# Antibody mutations against an HTH arsR-type domain-containing protein

The target is an HTH arsR-type domain-containing protein from the Terrabacteria group: MTRPTGDDLVEVLAALANPLRLRIVATLAGGRDYVSHLAREIGISRPLLHMHLQRLEAAGLVVGTLELSADGKAMKYYEVAEFDVRLTASTLAEAAQTLTDPEKGPGRKERS

The starting antibody Fv, with VH and VL each numbered sequentially, is: VH: QITLKESGPTLVKPTQTLTLTCTVSGFSVSTSIVHWIRQPPGKALEWLGVINDEGLKFYNAAFMSRLTITKDNSKNQVVLTMNNMDPVDTATYYCARDFLGKMYFDYWGQGTLVTVSS VL: DIQMTQSPSSLSASVGDRVTITCKASQDVDGGLAWYQQKPGKAPKLLIYDASTRFTGVPDRFSGSGYGTDFTFTISSLQPEDIATYFCQQADGNPPTFGQGTKLEIK

In silico complex, binder last:
Amino acid sequence: MTRPTGDDLVEVLAALANPLRLRIVATLAGGRDYVSHLAREIGISRPLLHMHLQRLEAAGLVVGTLELSADGKAMKYYEVAEFDVRLTASTLAEAAQTLTDPEKGPGRKERS
Amino acid sequence: QITLKESGPTLVKPTQTLTLTCTVSGFSVSTSIVHWIRQPPGKALEWLGVINDEGLKFYNAAFMSRLTITKDNSKNQVVLTMNNMDPVDTATYYCARDFLGKMYFDYWGQGTLVTVSS
Amino acid sequence: DIQMTQSPSSLSASVGDRVTITCKASQDVDGGLAWYQQKPGKAPKLLIYDASTRFTGVPDRFSGSGYGTDFTFTISSLQPEDIATYFCQQADGNPPTFGQGTKLEIK
Repeated sequence: MTRPTGDDLVEVLAALANPLRLRIVATLAGGRDYVSHLAREIGISRPLLHMHLQRLEAAGLVVGTLELSADGKAMKYYEVAEFDVRLTASTLAEAAQTLTDPEKGPGRKERS
Repeated sequence: QITLKESGPTLVKPTQTLTLTCTVSGFSVSTSIVHWIRQPPGKALEWLGVINDEGLKFYNAAFMSRLTITKDNSKNQVVLTMNNMDPVDTATYYCARDFLGKMYFDYWGQGTLVTVSS
Repeated sequence: DIQMTQSPSSLSASVGDRVTITCKASQDVDGGLAWYQQKPGKAPKLLIYDASTRFTGVPDRFSGSGYGTDFTFTISSLQPEDIATYFCQQADGNPPTFGQGTKLEIK
């Protein structure tokens, strides 16, 4: 992801506007990790880490993969997704051209 | 003083939707993490789900298809909605505050017994 | 889910006795364990978190120890007001899970 739409950019910025989520991304930039180890490193519970990872994944910033360990346990791994977003006045102006009206909601969009 | 109080119906028919409201005092839901936990009669407590200060949610996989947790910061309330109730869902339902973001529950409501029967 | 098995399920002891309750996790939970006290008709109260740290205002007679899968809760000198059910709860796994409780009565 290098040139998100306005709505996607808002989602990316909202996902990163939290010190804990920024720390999670920074930790994963050093290498992929499984959820239980990452939760202990960050210092929060697994359900709360999953909550933050879901927010980051929805923004396209991390990717989760379910894998089996050698003893057959399912382990959820996360890694940083491919993204490189440049924030300048001109890129923000370009992204803003594709913004949808937040008050209109999904029912106002052309779906049918 | 820190308090949580569950309110809602005490009797629900099978297939109906349960809605419970947790009203808190002495702290704000806008800056806290709140959980729902239930205890079936004679059984261990079961964790249902959580909503954080930002309104992000995470649910126990066993209940996630039927469960919604929402909040209203202006009313200082957290709301549990559980669809398609069954007699096995008969339990005392608690809301509780998270301590340290580590799933330790420092303050609990008094609990409300919900009976599911015809 | 991580199963939490408490022992014993019930216990009778005299005032002044040392009481020990154990909790075993089916998987390694590091130090992510809490102990709660629940009196009949009342909400649970947090006593111990991180296996061994007393919550604010909890009397010194309550203590916890353990790491990994085997945990112990101790009341050093039982008081009449300690009649309750005691639960362990692991906070490391997903979901968090609870022991079935130990009912403590005074002889």

All structures and binding outcomes here are computed predictions, and none is measured in an assay.

## VH valine 50 to tyrosine and glutamate 54 to isoleucine

Q: Do these two CDR-H2 mutations bring stronger binding than the starting design, our first reference?

A: No, predicted binding weakens greatly. In the reference, VH Val50 rests against the target's Leu48 and Met51, while VH Glu54 hydrogen-bonds to target Asn18 and forms a salt bridge with Arg21. The variant cannot be placed reliably. Crowding by tyrosine or loss of the charge pair could be responsible.

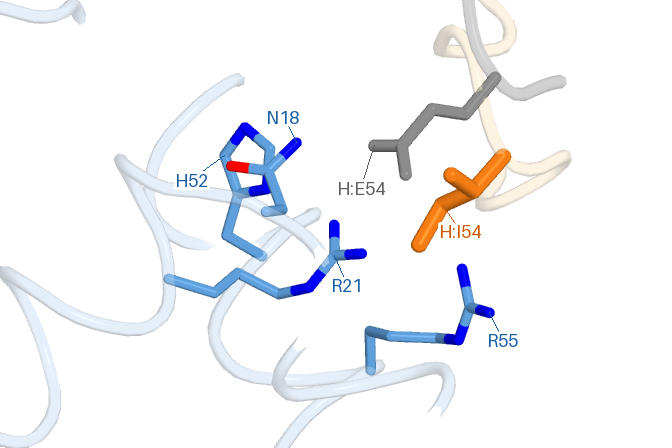
VH glutamate 54 to isoleucine, overlaid on the reference pose, with the old side chain gray, the new one orange, and target Asn18, Arg21, His52 and Arg55 blue. These views use one predicted model apiece and draw its polar contacts as dashes; the discussion ignores those that don't recur across predictions.

## VL proline 96 to tyrosine

Q: Would tyrosine at this CDR-L3 position compromise the binder's hold?

A: Yes, probably severely. VL Pro96 only grazes target Pro47, and the variant has no dependable binding mode. A large ring may not fit here, or the loop may need proline's rigidity.

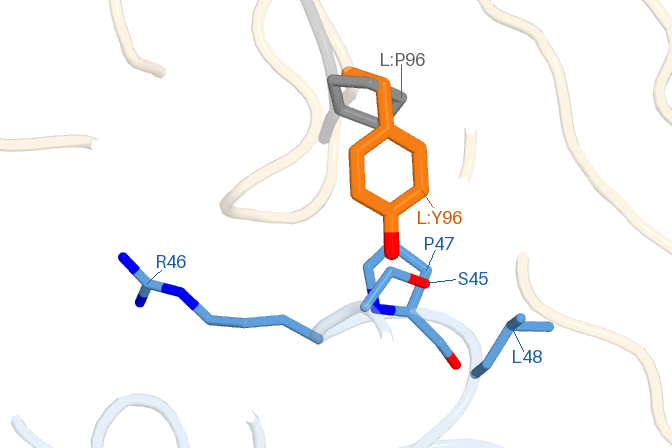
VL proline 96 to tyrosine, overlaid on the reference pose near target Ser45, Arg46, Pro47 and Leu48.

## VH asparagine 52 to histidine

Q: Could you say whether this CDR-H2 mutation favours binding?

A: It is predicted to be highly unfavourable. VH Asn52 lies against target Met51, and with histidine the docking becomes uncertain. Perhaps the bulkier ring lacks room beside the target's helix.

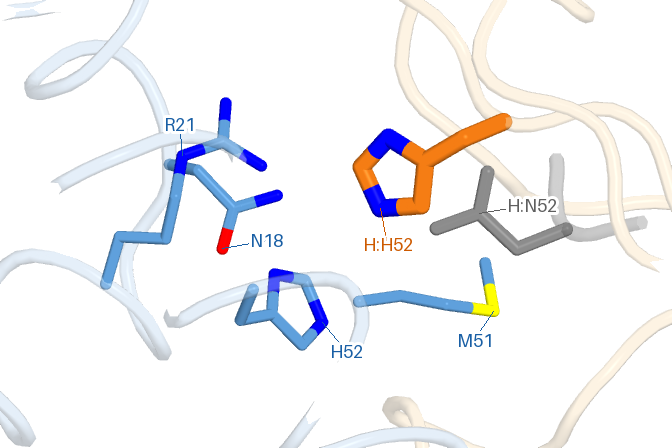
VH asparagine 52 to histidine, with target Asn18, Arg21, Met51 and His52.

## VL aspartate 30 to tyrosine

Q: Does tyrosine at this CDR-L1 position strengthen binding?

A: Yes, stronger binding is predicted, and this variant becomes the reference. VL Asp30 both touches target Arg40 and forms a salt bridge with it. Tyrosine keeps the packing without the charge pair, so its broad ring may be a better surface for arginine to lie against. Elsewhere, VH Phe58 loses contact with target Gln54.

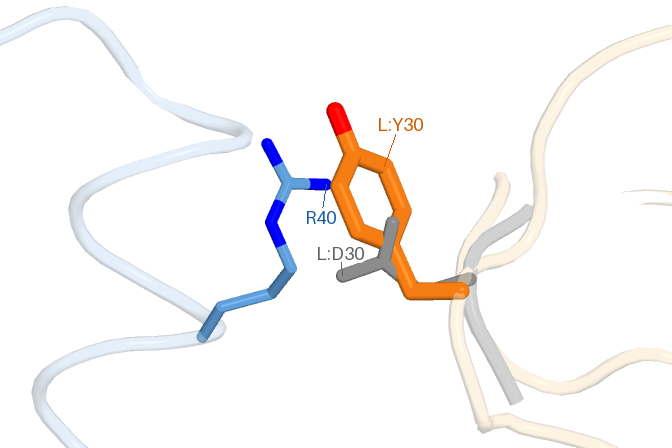
VL aspartate 30 to tyrosine, beside target Arg40.

## VL aspartate 92 to tyrosine

Q: Would the same substitution in CDR-L3 loosen the hold?

A: Yes, the predicted hold is much weaker. VL Asp92 forms a salt bridge with target Arg40. Tyrosine instead hydrogen-bonds to that arginine and packs against target Ser36, Arg40 and Arg46, while framework VH Trp47 loses contact with target Pro47. The added contacts apparently cannot repay those losses.

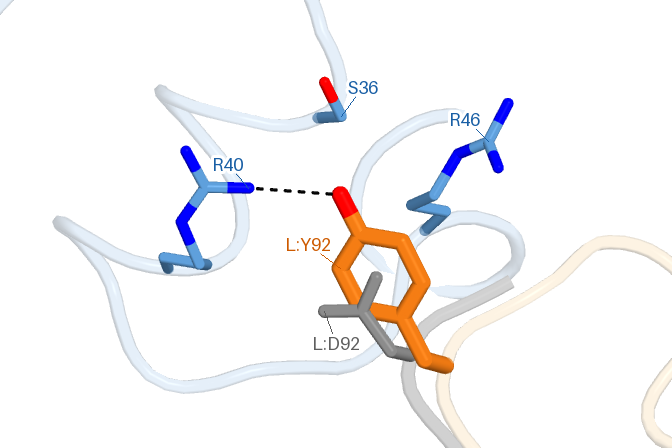
VL aspartate 92 to tyrosine, with target Ser36, Arg40 and Arg46.

## VH phenylalanine 58 to arginine

Q: Is arginine a favourable change at this CDR-H2 position?

A: No, it is modelled as very unfavourable. Both side chains touch target Pro47, His50 and Met51, but the surroundings shift. VH Trp47 loses target Pro47, VH Val50 loses target Met51, and VL Asp92 loses its salt bridge, although VH Met103 gains target Leu48. A positive charge probably sits poorly on this largely nonpolar patch.

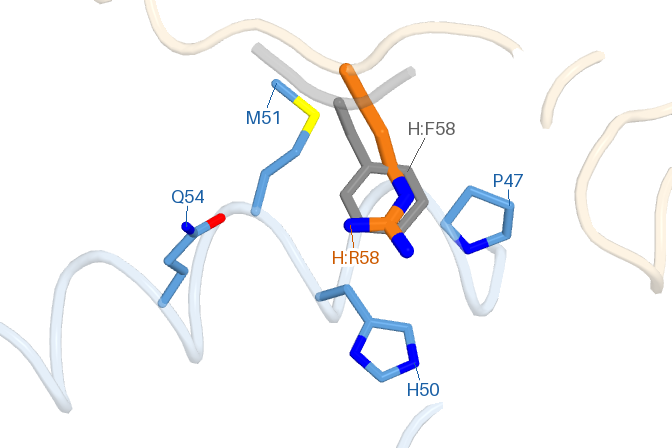
VH phenylalanine 58 to arginine, with target Pro47, His50, Met51 and Gln54.

## VH methionine 103 to serine and VL aspartate 92 to arginine

Q: Do these CDR-H3 and CDR-L3 mutations bring stronger binding?

A: No, computed binding falls sharply, and no reliable complex emerges. In the reference, VH Met103 covers target Ser45 and Pro47, and VL Asp92 pairs with target Arg40. Reversing that charge plausibly causes repulsion, though this variant cannot separate the two mutations.

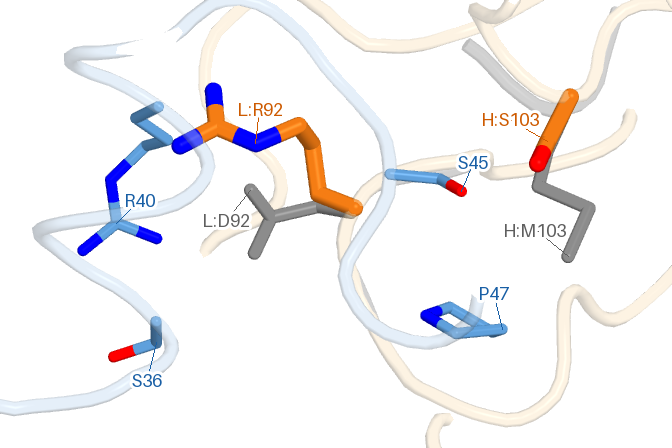
VL aspartate 92 to arginine and VH methionine 103 to serine, overlaid on the reference pose near target Ser36, Arg40, Ser45 and Pro47.

## VH glutamate 54 to arginine and phenylalanine 58 to methionine

Q: Would this CDR-H2 pair compromise the hold?

A: Yes, probably by a wide margin. The variant's placement is uncertain, so only the old contacts offer clues. VH Arg54 would put a positive charge near target Arg21, and VH Met58 removes the ring lying on target Pro47, His50 and Met51. Either could contribute.

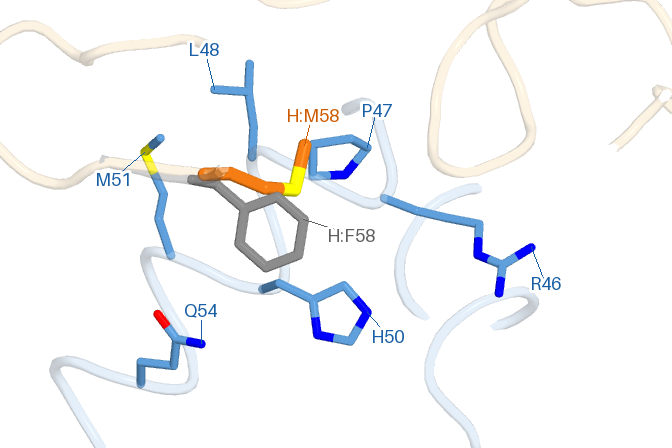
VH phenylalanine 58 to methionine, overlaid on the reference pose near target Pro47, His50, Met51 and Gln54.

## VL tyrosine 30 to leucine

Q: Could you say whether leucine is favourable at this CDR-L1 position?

A: It is unfavourable for predicted binding. Both residues lean on target Arg40, so the contacts alone do not explain the drop. An aromatic face may suit arginine's flat, charged end better than a branched aliphatic group does.

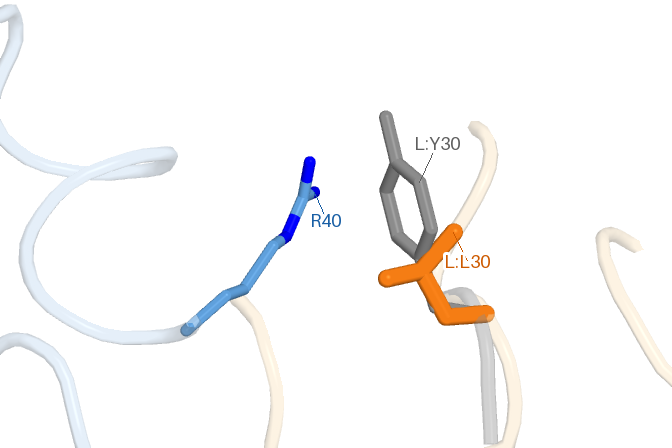
VL tyrosine 30 to leucine, beside target Arg40.

## VH glutamate 54 to asparagine and lysine 102 to phenylalanine

Q: Do these CDR-H2 and CDR-H3 mutations strengthen binding?

A: No, expected binding is far weaker, with no trustworthy pose. Neutral VH Asn54 cannot keep the salt bridge to target Arg21. VH Lys102 only brushes target Gly43 and Ser45, where a rigid ring might be awkward. Every variant replacing VH Glu54 fares badly, but each carries a second mutation.

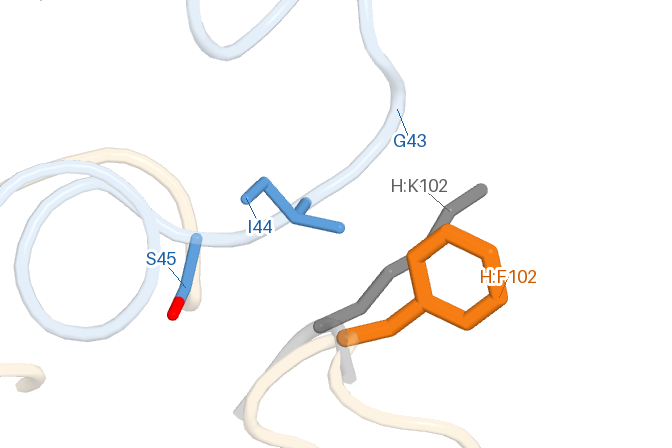
VH lysine 102 to phenylalanine, overlaid on the reference pose near target Gly43, Ile44 and Ser45.

## VH leucine 56 to isoleucine and phenylalanine 58 to threonine

Q: Would these nearby CDR-H2 mutations loosen the hold?

A: Yes, a large loss is predicted, and the docking is unresolved. In the reference, VH Leu56 meets target Met51 and Arg55, and VH Phe58 lies along the same helix. Both replacements branch close to the backbone, which may spoil this fit or alter the loop's shape.

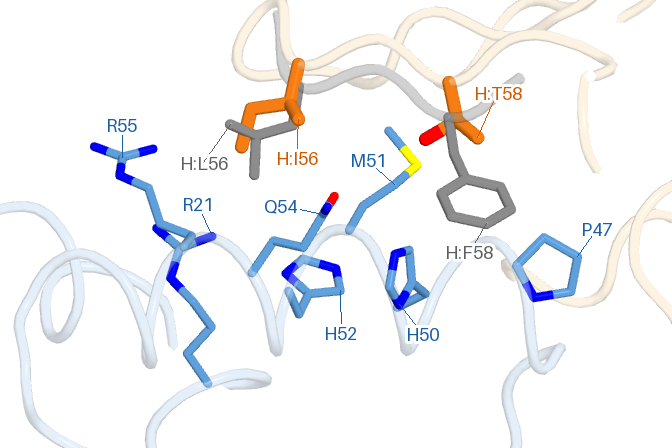
VH leucine 56 to isoleucine and phenylalanine 58 to threonine, with target Pro47, His50, Met51 and Arg55.

## VH phenylalanine 58 to arginine and VL tyrosine 30 to isoleucine

Q: Is this pairing of CDR-H2 and CDR-L1 mutations favourable?

A: No, it is computed to be strongly unfavourable. VH Arg58 keeps target Pro47 and His50 and hydrogen-bonds to Gln54, but gives up Met51. VL Ile30 still touches target Arg40. VH Met103 gains target Leu48, while VH Ile33, Trp47 and Val50 lose target Leu48, Pro47 and Met51, respectively. The disturbed packing resembles that seen with VH Arg58 alone.

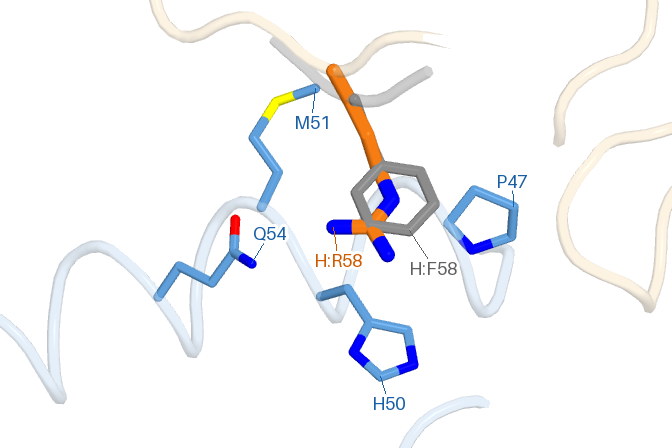
VH phenylalanine 58 to arginine, with target Pro47, His50, Met51 and Gln54.

## VH phenylalanine 58 to tyrosine and methionine 103 to leucine

Q: Do these CDR-H2 and CDR-H3 mutations bring stronger binding?

A: Yes, predicted binding strengthens, and both join VL Tyr30 in the reference. Like the residues they replace, VH Tyr58 contacts target Pro47, His50 and Met51, and VH Leu103 contacts target Ser45 and Pro47. The unchanged partners leave the gain unexplained, and neither mutation can take sole credit.

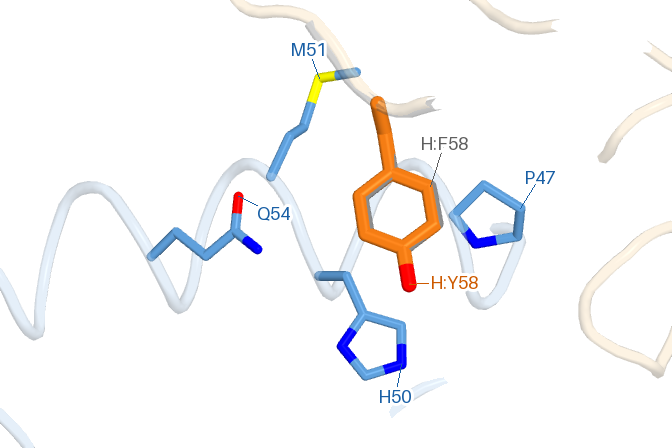
VH phenylalanine 58 to tyrosine, with target Pro47, His50, Met51 and Gln54.

## VL tyrosine 30 to aspartate and glycine 93 to aspartate

Q: Would these aspartates in CDR-L1 and CDR-L3 compromise the hold?

A: Yes, the modelled hold weakens greatly. VL Asp30 trades tyrosine's packing for a salt bridge with target Arg40. Where glycine only skims target Arg46 and Pro47, VL Asp93 packs against Arg46 and pairs with its charge. However, VL Asp92 loses its own bridge to target Arg40. The clustered acids may compete, adding to the cost of removing the ring.

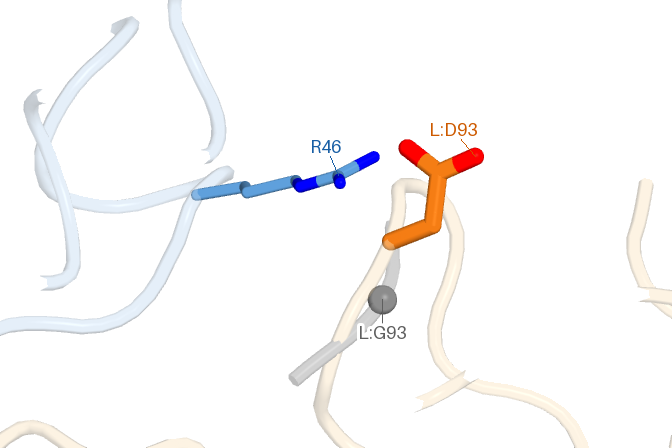
VL glycine 93 to aspartate, beside target Arg46.

## VH leucine 103 to serine and VL valine 29 to isoleucine

Q: Could you say whether these CDR-H3 and CDR-L1 mutations favour binding?

A: They are predicted to, and both enter the reference. VH Ser103 exchanges leucine's packing against target Ser45 and Pro47 for a hydrogen bond to Ser45, which may suit that polar loop residue. VL position 29 has no lasting target contact before or after, though an indirect effect is possible. This suggests that VL Arg92 is the main problem in the earlier variant containing VH Ser103.

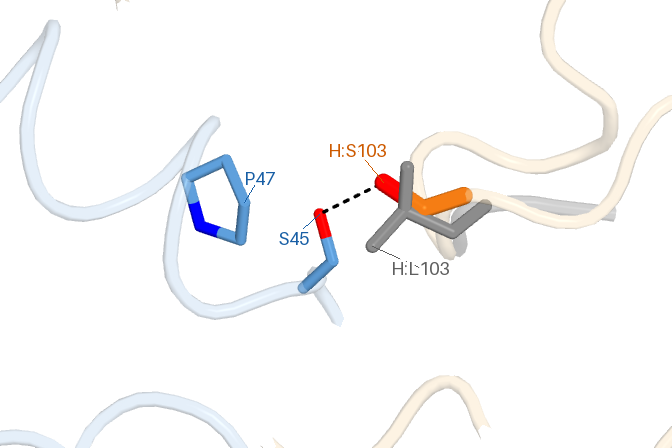
VH leucine 103 to serine, with target Ser45 and Pro47.

## VH tyrosine 58 to alanine and VL asparagine 94 to phenylalanine

Q: Do these CDR-H2 and CDR-L3 mutations strengthen binding?

A: No, predicted binding roughly matches the reference, which stays unchanged. VH Ala58 keeps target Pro47 but loses His50 and Met51. VL Phe94 retains asparagine's contacts with target Arg46 and Pro47 and also reaches His50. A ring from VL may therefore compensate for the one removed from VH.

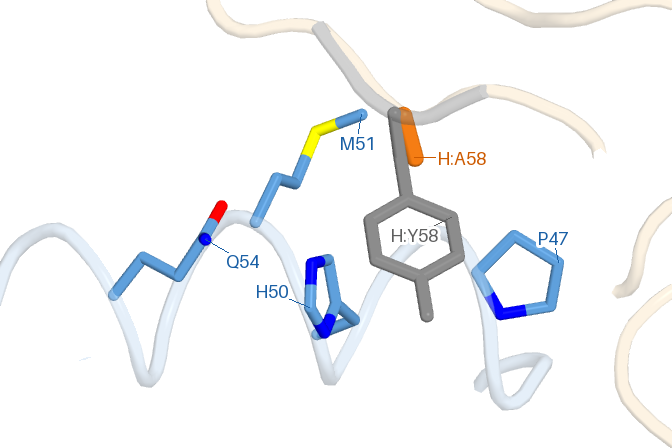
VH tyrosine 58 to alanine, with target Pro47, His50, Met51 and Gln54.

## The final design and what the target wants

The best design carries VH phenylalanine 58 to tyrosine, VH methionine 103 to serine, VL valine 29 to isoleucine and VL aspartate 30 to tyrosine. Its interface is confidently modelled, and its predicted binding is far better than the starting design's.

Its sequence is: VH: QITLKESGPTLVKPTQTLTLTCTVSGFSVSTSIVHWIRQPPGKALEWLGVINDEGLKYYNAAFMSRLTITKDNSKNQVVLTMNNMDPVDTATYYCARDFLGKSYFDYWGQGTLVTVSS VL: DIQMTQSPSSLSASVGDRVTITCKASQDIYGGLAWYQQKPGKAPKLLIYDASTRFTGVPDRFSGSGYGTDFTFTISSLQPEDIATYFCQQADGNPPTFGQGTKLEIK

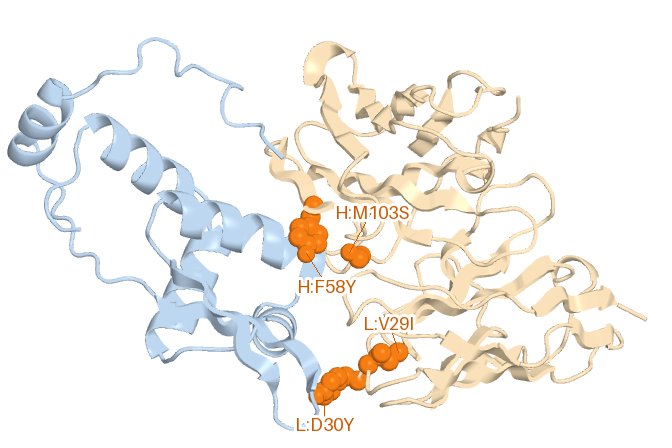
The final complex, with the target pale blue, the binder pale orange and side chains that differ from the start as orange spheres.

The predictions favour uncharged, closely fitting side chains over the target's helical patch of Pro47, Leu48, His50 and Met51. VH Ile33, Trp47, Val50, Asn52, Leu56 and Tyr58 supply these, helped by VL Asn94. An aromatic ring near target His50 appears useful, whether from VH position 58 or possibly VL position 94.

Around this patch, they favour an aromatic residue at VL position 30 and an acid at VL position 92 for target Arg40, and probably an acid at VH position 54 for target Asn18 and Arg21. Target Ser45 takes a backbone hydrogen bond from VH Gly101 and appears well served by a small, polar serine at VH position 103.

The predictions disfavour arginine at VH position 58 and larger rings at VH position 52 or VL position 96. Paired mutations also caution against positive charges facing the target's arginines and against crowding acids around VL Asp92. New contacts seem to be a poor trade when they displace the central packing or that residue's salt bridge.